# Fitting a minibinder to the strands of a DUF4440 protein

A tyrosine sits on one of the strands that form this binding site, offering both a flat ring to lean against and a hydroxyl for hydrogen bonds. It belongs to our target, a DUF4440 domain-containing protein from a Rhodospirillaceae bacterium.

Target sequence: MSIAEKVILSHHQSINEGDTEAYLNTICFPFTFHRYDGQFYRITCIESYRSEYPMPWELIRNYEPGWSYTELEELEEVTKSSTQLAYKLVARRITSEGKTSTIFQAIWVLGRTKDTWGVQTRYNLGIFNGNEDLAA

Starting 93-residue minibinder: MTLKDYLQEAIRIAKEEFADLDGEFKVLVAVQFPNGNVVVFFKFVPDDPEEGPDELRFIHIVFTVKPNGDVDVTIWDIILDEDGNETVTRRKR

Structure prediction before any mutation:
């Protein structure tokens, strides 16, 4: 498993656990996340994120109150540059009853500072089976 | 129209709107929502990867299907430079 894939899994797992500091420590700033309709939010530093923006699990629970965890089904490197790696994800949200509520696709771009990789950009691009995913 | 039909239209639109670019449009994601809207997300692949800046360029096309059957097309040209600075430019049809 590559270092980049370990960062993606840590980012993913921290969201499932609702662990704010673990989550923020997987992020490269400036950090941008995009919604499926093209709206985006640019966050310039960790302190701004902490103080001004909700965490992903807060947004997920607002739209899916029964959400228990998200299961990552597919992870594929789809493009890169000298300093970034882009991955395509397919994921499913699982309720406390063990049922799939949402299946979605995303592109996550990792950036590198020194020898440390972090999630730099998320593009949330699709909902297969239910309501829009406005935040994850 | 089917998702396949929208995908072909998105490819045509990308080639028309970015005709000044020498390269290919690689489909990374194509999805259709329950409300009929369609999203197609491309990576632009330059013909000569050694020319030009070392950046990632994505083309995000959204088809919004209105109740009266009209389809609005919105196009975002996204350039992510090597430092993580993102420029997003909306193009109108």
């Amino acid at each position: 498993m590559s270092i980049a894939e370990k960062v993606i899994l840590s980012h993913h797992q921290s969201i499932n656990e609702g662990d704010t500091e673990a989550y923020l420590n997987t992020i490269c700033f400036p950090f941008t996340f995009h919604r499926y309709d093209g709206q985006f939010y640019r966050i310039t530093c960790i302190e701004s994120y902490r103080s001004e923006y909700p965490m992903p699990w807060e947004l997920i629970r607002n739209y899916e109150p029964g959400w228990s965890y998200t299961e990552l089904e597919e992870l594929e490197e789809v493009t890169k540059s000298s300093t970034q790696l882009a991955y395509k994800l397919v994921a499913r949200r699982i309720t406390s009853e063990g049922k799939t509520s949402t299946i979605f696709q995303a592109i996550w771009v990792l950036g590198r500072t020194k020898d440390t990789w972090g999630v730099q950009t998320r593009y949330n691009l699709g909902i297969f089976n239910g309501n829009e995913d406005l935040a994850a | 129209m089917t998702l396949k039909d929208y995908l072909q239209e998105a490819i045509r639109i990308a080639k028309e709107e970015f005709a000044d670019l020498d390269g290919e449009f690689k489909v990374l994601v194509a999805v259709q929502f329950p409300n009929g809207n369609v999203v197609v997300f491309f990576k632009f692949v330059p013909d000569d990867p050694e020319e030009g800046p070392d950046e990632l360029r994505f083309i995000h096309i959204v088809f919004t299907v209105k109740p009266n059957g009209d389809v609005d097309v919105t196009i975002w040209d996204i350039i992510l430079d090597e430092d993580g600075n993102e420029t997003v430019t909306r193009r109108k049809r």

Every structure and outcome here is a computer prediction, and none comes from an experiment. Each mutant is compared with the template, the best design so far. Swaps are always in the binder, and the target's residues are marked as such.

## The first strand and its neighbors

Q: What happens with Leu28 to Ile, Val29 to Thr, Asn85 to Gln and Glu86 to Asp?

A: The mutant ranks worse. On the first strand, Ile28 loses target Val78, while Thr29 hydrogen-bonds to target Gln105 but leaves Lys88 and Ile107. On the fifth, Gln85 only grazes the target, and the shorter Asp86 drops the bond to target Tyr123. Reduced packing and reach may both matter.

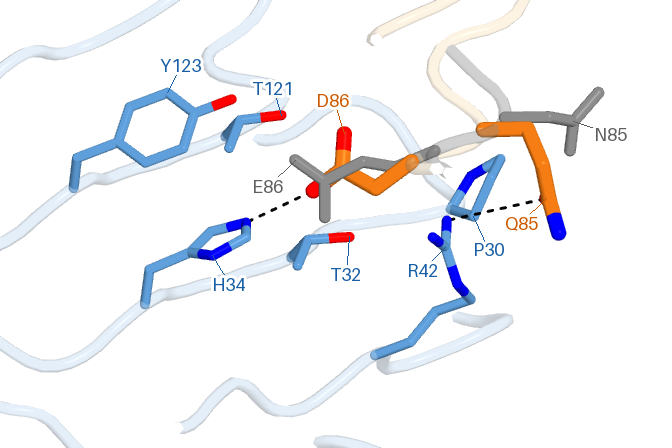
Glu86 to Asp and Asn85 to Gln near target His34, Arg42 and Tyr123, with old side chains gray, new ones orange and target residues blue. Only one of the repeated predictions is pictured each time, with dashes for its possible hydrogen bonds; the text goes by what most predictions agree on, which may be fewer bonds.

Q: How about Leu28 to Gly, Val29 to Leu, Asp81 to Leu and Glu82 to Asp?

A: This scores far below the template, with no reliable placement on the target. Glycine removes the side chain that lay against target Val78 and Ile107, a plausible cost. Positions 81 and 82 had bonded through their backbones, so their part is unclear.

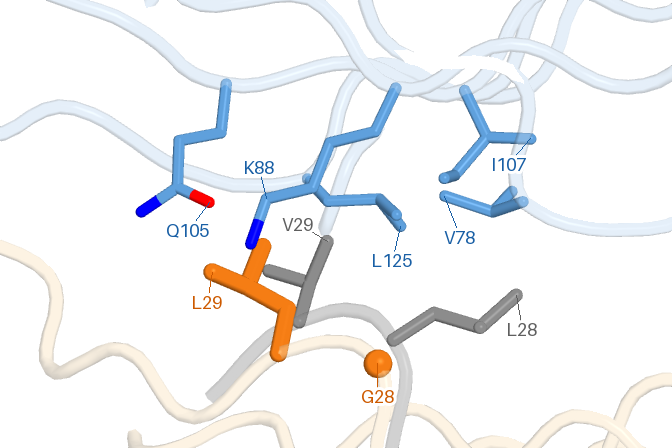
Val29 to Leu and Leu28 to Gly, overlaid on the earlier pose near target Val78, Lys88 and Ile107.

Q: What do Lys26 to Trp, Val29 to Asn, Pro34 to Leu and Glu82 to His do?

A: They are expected to reduce affinity sharply. Trp26 loses the lysine's hydrogen bond to the backbone of target Val78. Asn29 keeps only Leu125 of the valine's target partners, suggesting a poor fit for this largely greasy patch. Contacts at 34 and 82 are unchanged.

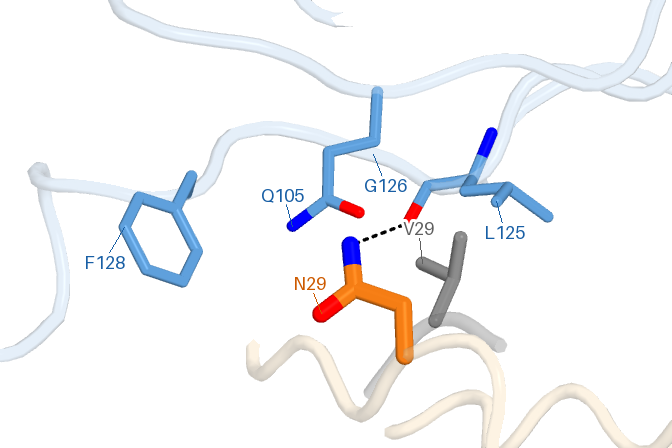
Val29 to Asn near target Gln105 and Leu125, with the old binder overlaid on the new pose.

## Aromatic side chains across the sheet

Q: What follows from Phe41 to Gly and Gly84 to Ser?

A: The mutant ranks far worse and has no convincing pose. From the second strand, Phe41 covered target Ile107, Tyr123 and Leu125, so glycine probably leaves a hole. Ser84 could also crowd a spot where glycine just brushed the target.

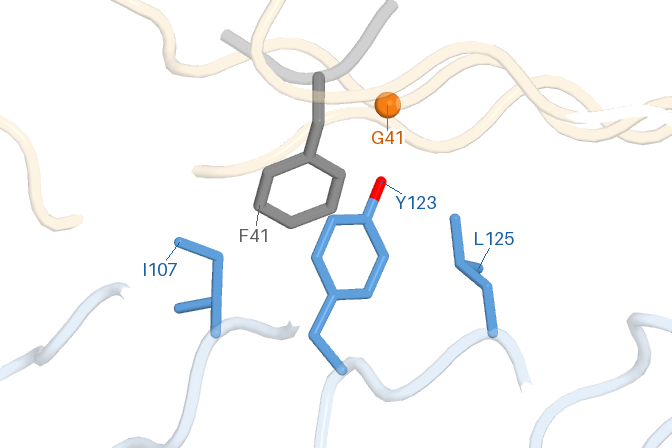
Phe41 to Gly beside target Ile107, Tyr123 and Leu125.

Q: And Phe33 to Val, Phe41 to Ala, Lys43 to Arg and Gly84 to Glu?

A: These are expected to hurt badly, and the placement is again uncertain. Both Phe41 and Phe33, which rested against target Tyr36 and Gly126, lose their rings. Lys43's contact with target Thr79 may be disturbed too, and no single swap can be blamed.

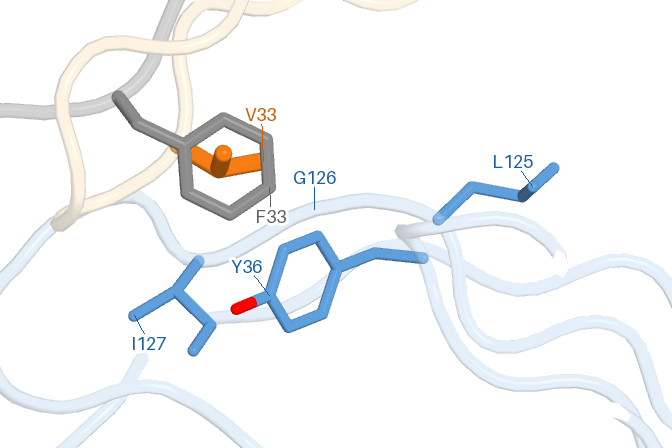
Phe33 to Val, overlaid on the earlier pose near target Tyr36 and Gly126.

Q: How do Phe33 to Met and Trp76 to Tyr fare?

A: The pair ranks better and enters the template. Flexible Met33 keeps target Tyr36 and Gly126. On the fourth strand, Tyr76 stays against target Gly38 and adds a hydrogen bond to the backbone of Asp37. Either swap could be responsible.

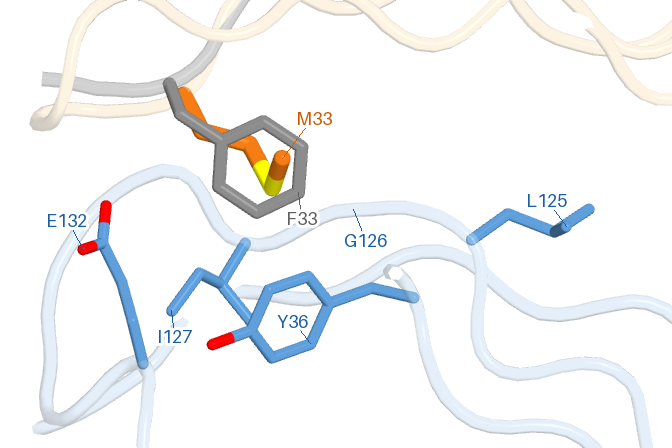
Phe33 to Met near target Tyr36, Gly126 and Ile127.

Q: What comes of Asn35 to Tyr, Val39 to Phe, Lys43 to Glu and Tyr76 to Arg?

A: Predicted affinity falls steeply, and the binder shifts position. Tyr35 loses the asparagine's bonds to target Glu132, Glu43 loses the bond to target Val78, and Arg76 finds no lasting partner. Phe39 still meets target Leu125, though its bulk may contribute to the shift.

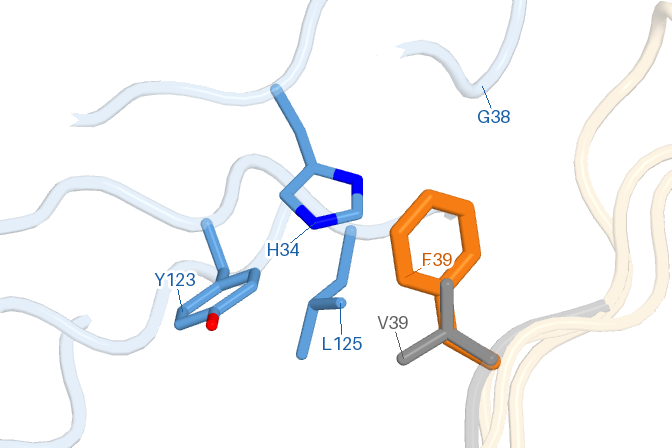
Val39 to Phe near target Tyr123 and Leu125, with the old binder overlaid on the new pose.

## Polar edges and the hydrophobic middle

Q: What about Pro53 to Lys, His60 to Lys, Leu80 to Lys and Asn85 to Glu?

A: This mutant scores above the template and replaces it. Binder Lys80 keeps the leucine's contact with target Val109 and adds hydrogen bonds to Gln120 and Thr121, as suits a greasy stem with a polar tip. Glu85 turns a hydrogen bond with target Arg42 into a salt bridge. In a loop, Lys53 gains a backbone bond to target Ser82, while Lys60 loosens from target Leu125. The credit belongs to the set.

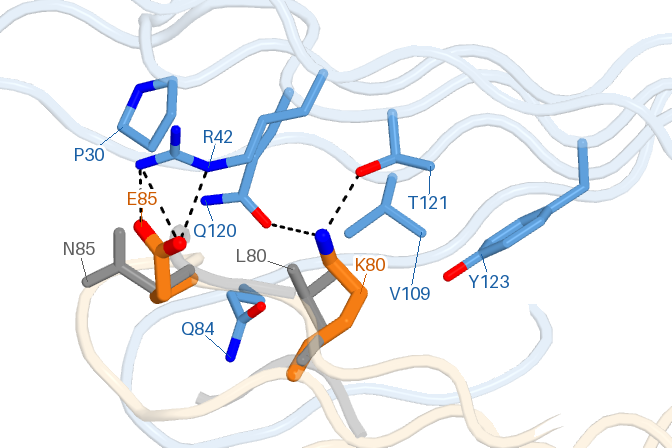
Leu80 to Lys and Asn85 to Glu near target Arg42, Val109, Gln120 and Thr121.

Q: Where do Val29 to Glu and Val31 to Phe lead?

A: The design ranks far worse, without a dependable pose. Glu29 brings charge to the spot where valine met target Ile107 and Leu125, and Phe31 may be too large to lie against target Gly126.

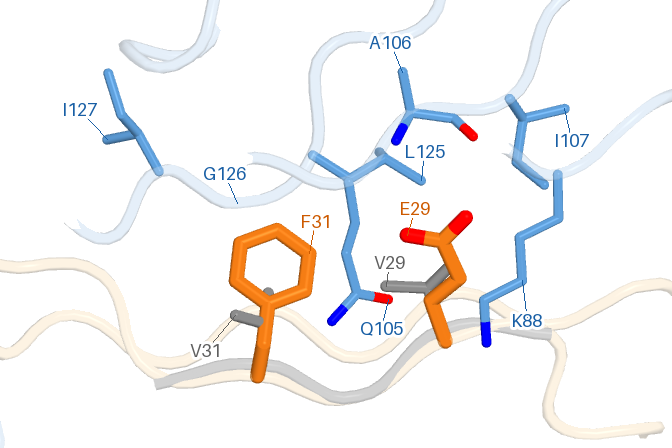
Val29 to Glu and Val31 to Phe, overlaid on the earlier pose near target Ile107, Leu125 and Gly126.

Q: What is the effect of Leu28 to Ile, Gln32 to Lys, Glu85 to Tyr and Glu86 to Lys?

A: A large drop in affinity is expected. Tyr85 finds new contacts but gives up the salt bridge to target Arg42, and Lys86 loses the bonds to target His34 and Tyr123. Ile28 slips off target Ile107, while position 32 stays peripheral. Losing both acids may be the main cost.

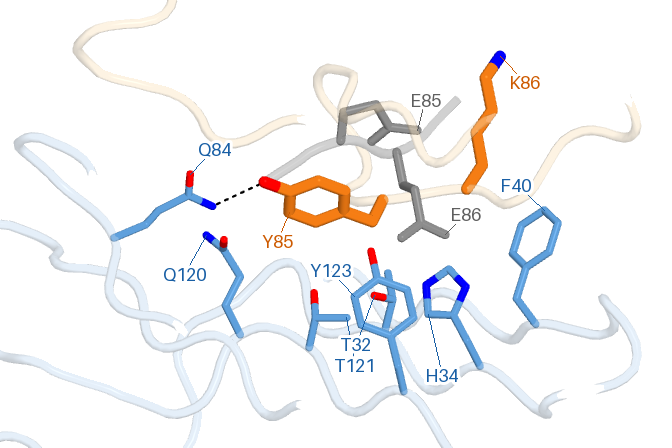
Glu85 to Tyr and Glu86 to Lys near target His34, Phe40 and Tyr123, with the old binder overlaid on the new pose.

## The third strand and the loops

Q: How does the binder take Met33 to Leu and Leu56 to Asp?

A: It scores far below the template. Leu33 loses target Ile127. On the third strand, Asp56 trades packing against target Lys80, Ser81 and Gln84 for a hydrogen bond to Ser81, apparently a poor exchange. Binder Leu28, Val31 and Val39 also lose contacts.

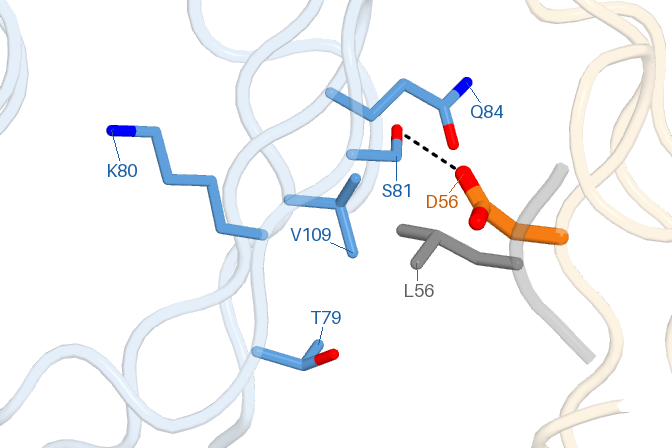
Leu56 to Asp beside target Lys80, Ser81 and Gln84.

Q: What changes with Pro34 to Leu and Asp83 to Tyr?

A: The ranking is about level, so the template stays. Both sit in loops. Leu34 keeps target Phe128 and exchanges Ile127 for Asn129, while Tyr83, like the aspartate, only skims the target.

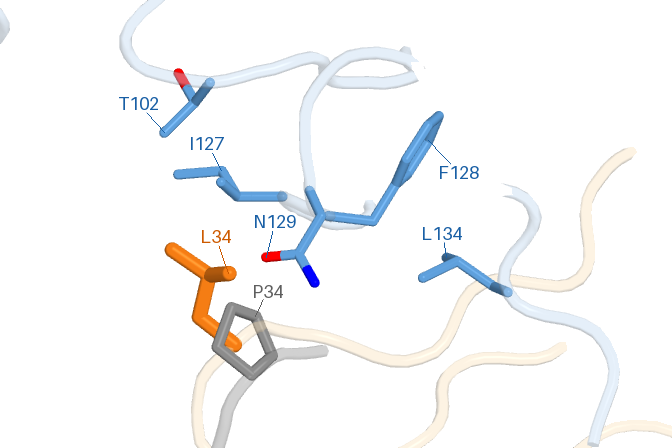
Pro34 to Leu near target Ile127, Phe128 and Asn129.

Q: And Pro34 to Thr, Val39 to Leu, Leu56 to Ile and Gly84 to Ser?

A: Together they are expected to hurt greatly, and no trustworthy pose emerges. Reshaping the side chains against target Phe128, Leu125 and Ser81 could spoil the fit, as could replacing Gly84, but there are no contacts to tell which.

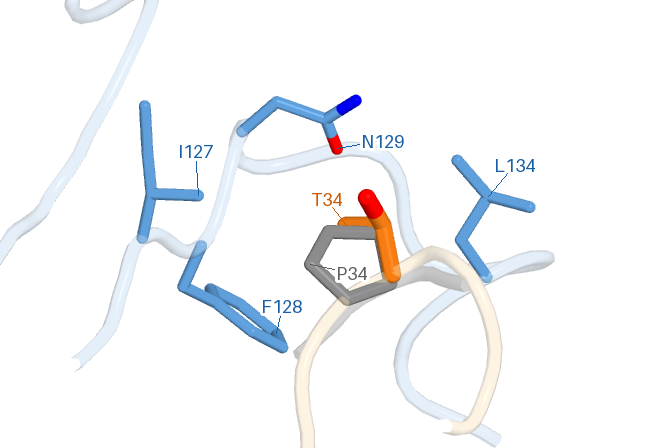
Pro34 to Thr, overlaid on the earlier pose near target Ile127 and Phe128.

Q: How do Phe58 to His and Glu82 to Arg compare?

A: They rank worse. Arg82 preserves the backbone bond to target Thr83. The more polar His58 hydrogen-bonds to target Thr79 but stops covering Val109 and Tyr123, which looks the likelier cause.

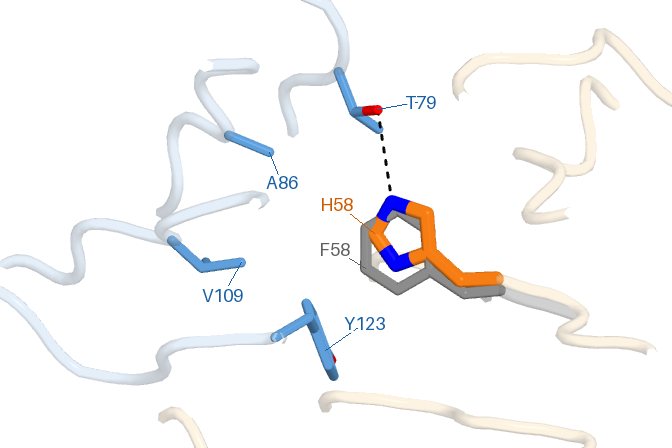
Phe58 to His among target Thr79, Val109 and Tyr123.

## Across the strands to the fifth

Q: What results from Val29 to Leu and Gly84 to Thr?

A: The mutant lands far below the template. Leu29 misses target Ile107, Thr84 makes no stable contact, and nearby Glu82 loses its backbone bond to target Thr83. Glycine may allow a backbone shape that threonine resists.

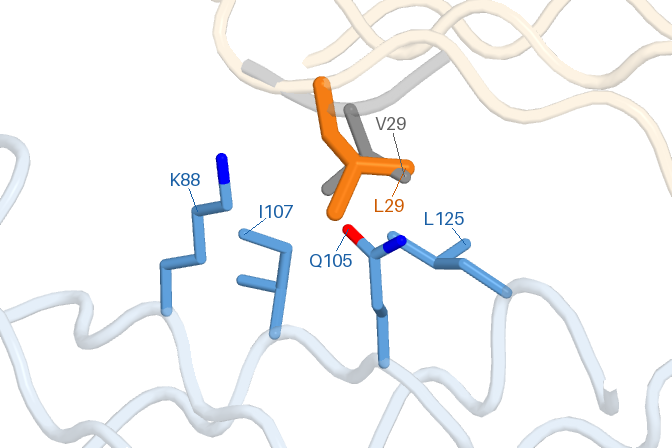
Val29 to Leu among target Lys88, Gln105, Ile107 and Leu125.

Q: What about Asp54 to Leu, Lys80 to Asp, Glu82 to Leu and Asp83 to Arg?

A: These are expected to reduce affinity. Asp80 hydrogen-bonds to target Gln84, Thr121 and Tyr123 but leaves Val109. Leu54 loses the bond to target Ser82, and binder Glu86 lets go of target Thr32 and His34. Leu82's new packing against target Thr83 and Gly111 apparently cannot compensate, and Arg83 stays marginal.

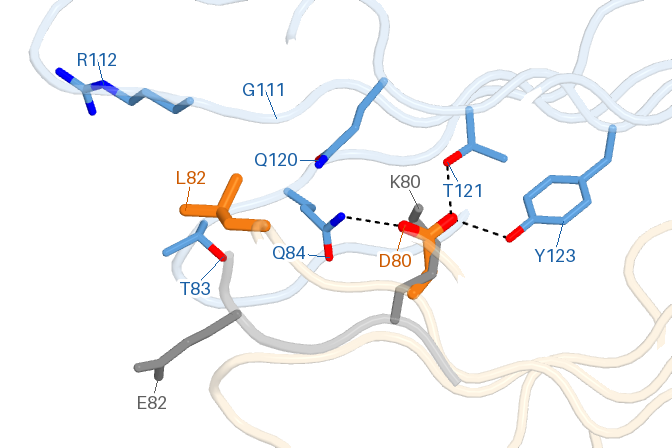
Lys80 to Asp and Glu82 to Leu near target Thr83, Gln84, Thr121 and Tyr123.

Q: What happens with Met33 to Phe, Lys53 to Asp, Glu85 to Asp and Glu86 to Asn?

A: The result ranks far worse, which the contacts only partly explain. Positions 33, 53 and 85 keep their partners. Asn86 still bonds to target Tyr123 and adds Thr121, but loses Thr32 and the hydrogen bond to His34. Binder Val29 also parts from target Ile107.

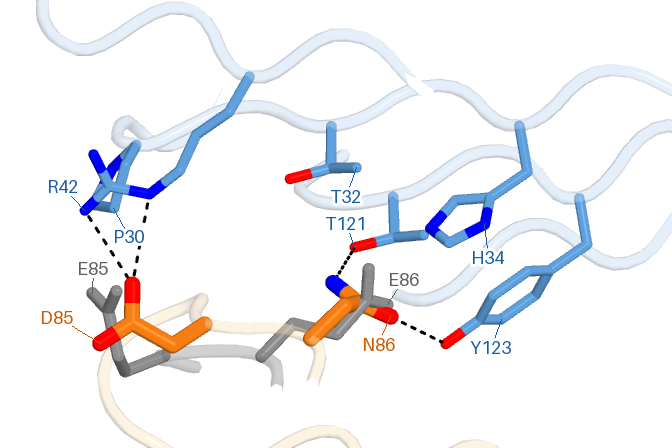
Glu86 to Asn and Glu85 to Asp near target His34, Arg42 and Tyr123.

Q: What do Phe58 to Trp and Glu86 to Ser bring?

A: They are expected to hurt substantially. The larger Trp58 hydrogen-bonds to target Tyr123 and meets Ala86, but abandons Thr79 and Val109. Binder Ser86 seems too short to reach target His34 or Tyr123.

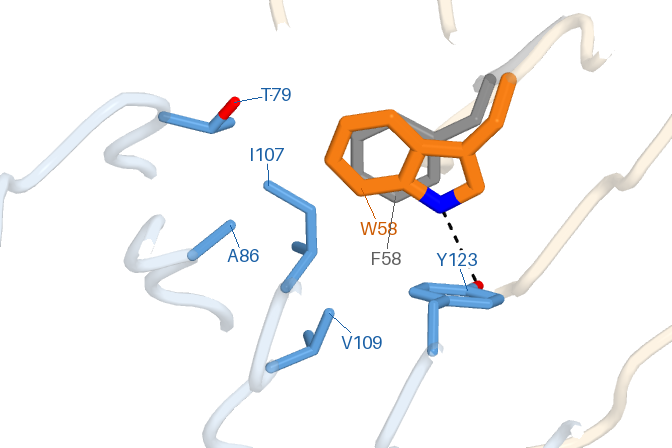
Phe58 to Trp near target Thr79, Ala86, Val109 and Tyr123.

## What this target wants

The best design carries Phe33 to Met, Pro53 to Lys, His60 to Lys, Trp76 to Tyr, Leu80 to Lys and Asn85 to Glu. It ranks far better than the start, with a confidently predicted interface.

Final sequence: MTLKDYLQEAIRIAKEEFADLDGEFKVLVAVQMPNGNVVVFFKFVPDDPEEGKDELRFIKIVFTVKPNGDVDVTIYDIIKDEDGEETVTRRKR

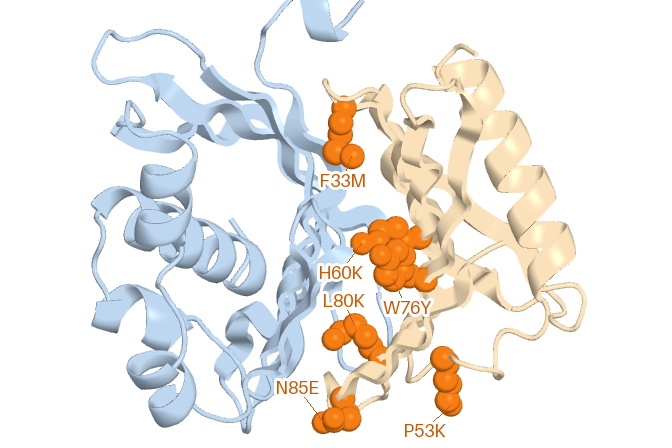
The final complex, with the target pale blue, the binder pale orange and side chains that differ from the start as orange spheres.

The predictions favor closely fitted hydrophobic side chains in the middle: binder Leu28, Val29, Val39, Phe41 and Phe58 over target Val78, Ile107, Val109, Tyr123 and Leu125. Binder Met33 extends this cover to target Gly126 and Ile127, and Leu56 lies along target Lys80 and Ser81.

Around that patch, they favor long polar side chains: binder Lys80 for target Gln120 and Thr121, Glu85 for target Arg42, and Glu86 for target His34 and Tyr123. Binder loop positions 34 and 83 appear to allow some variation.

Because the swaps came in groups, the cautions are inferences. The predictions argue against shrinking binder Phe41, replacing Val29, Phe58 or Gly84, shortening Glu86 or reversing its charge, and giving up hydrophobic packing for an extra hydrogen bond.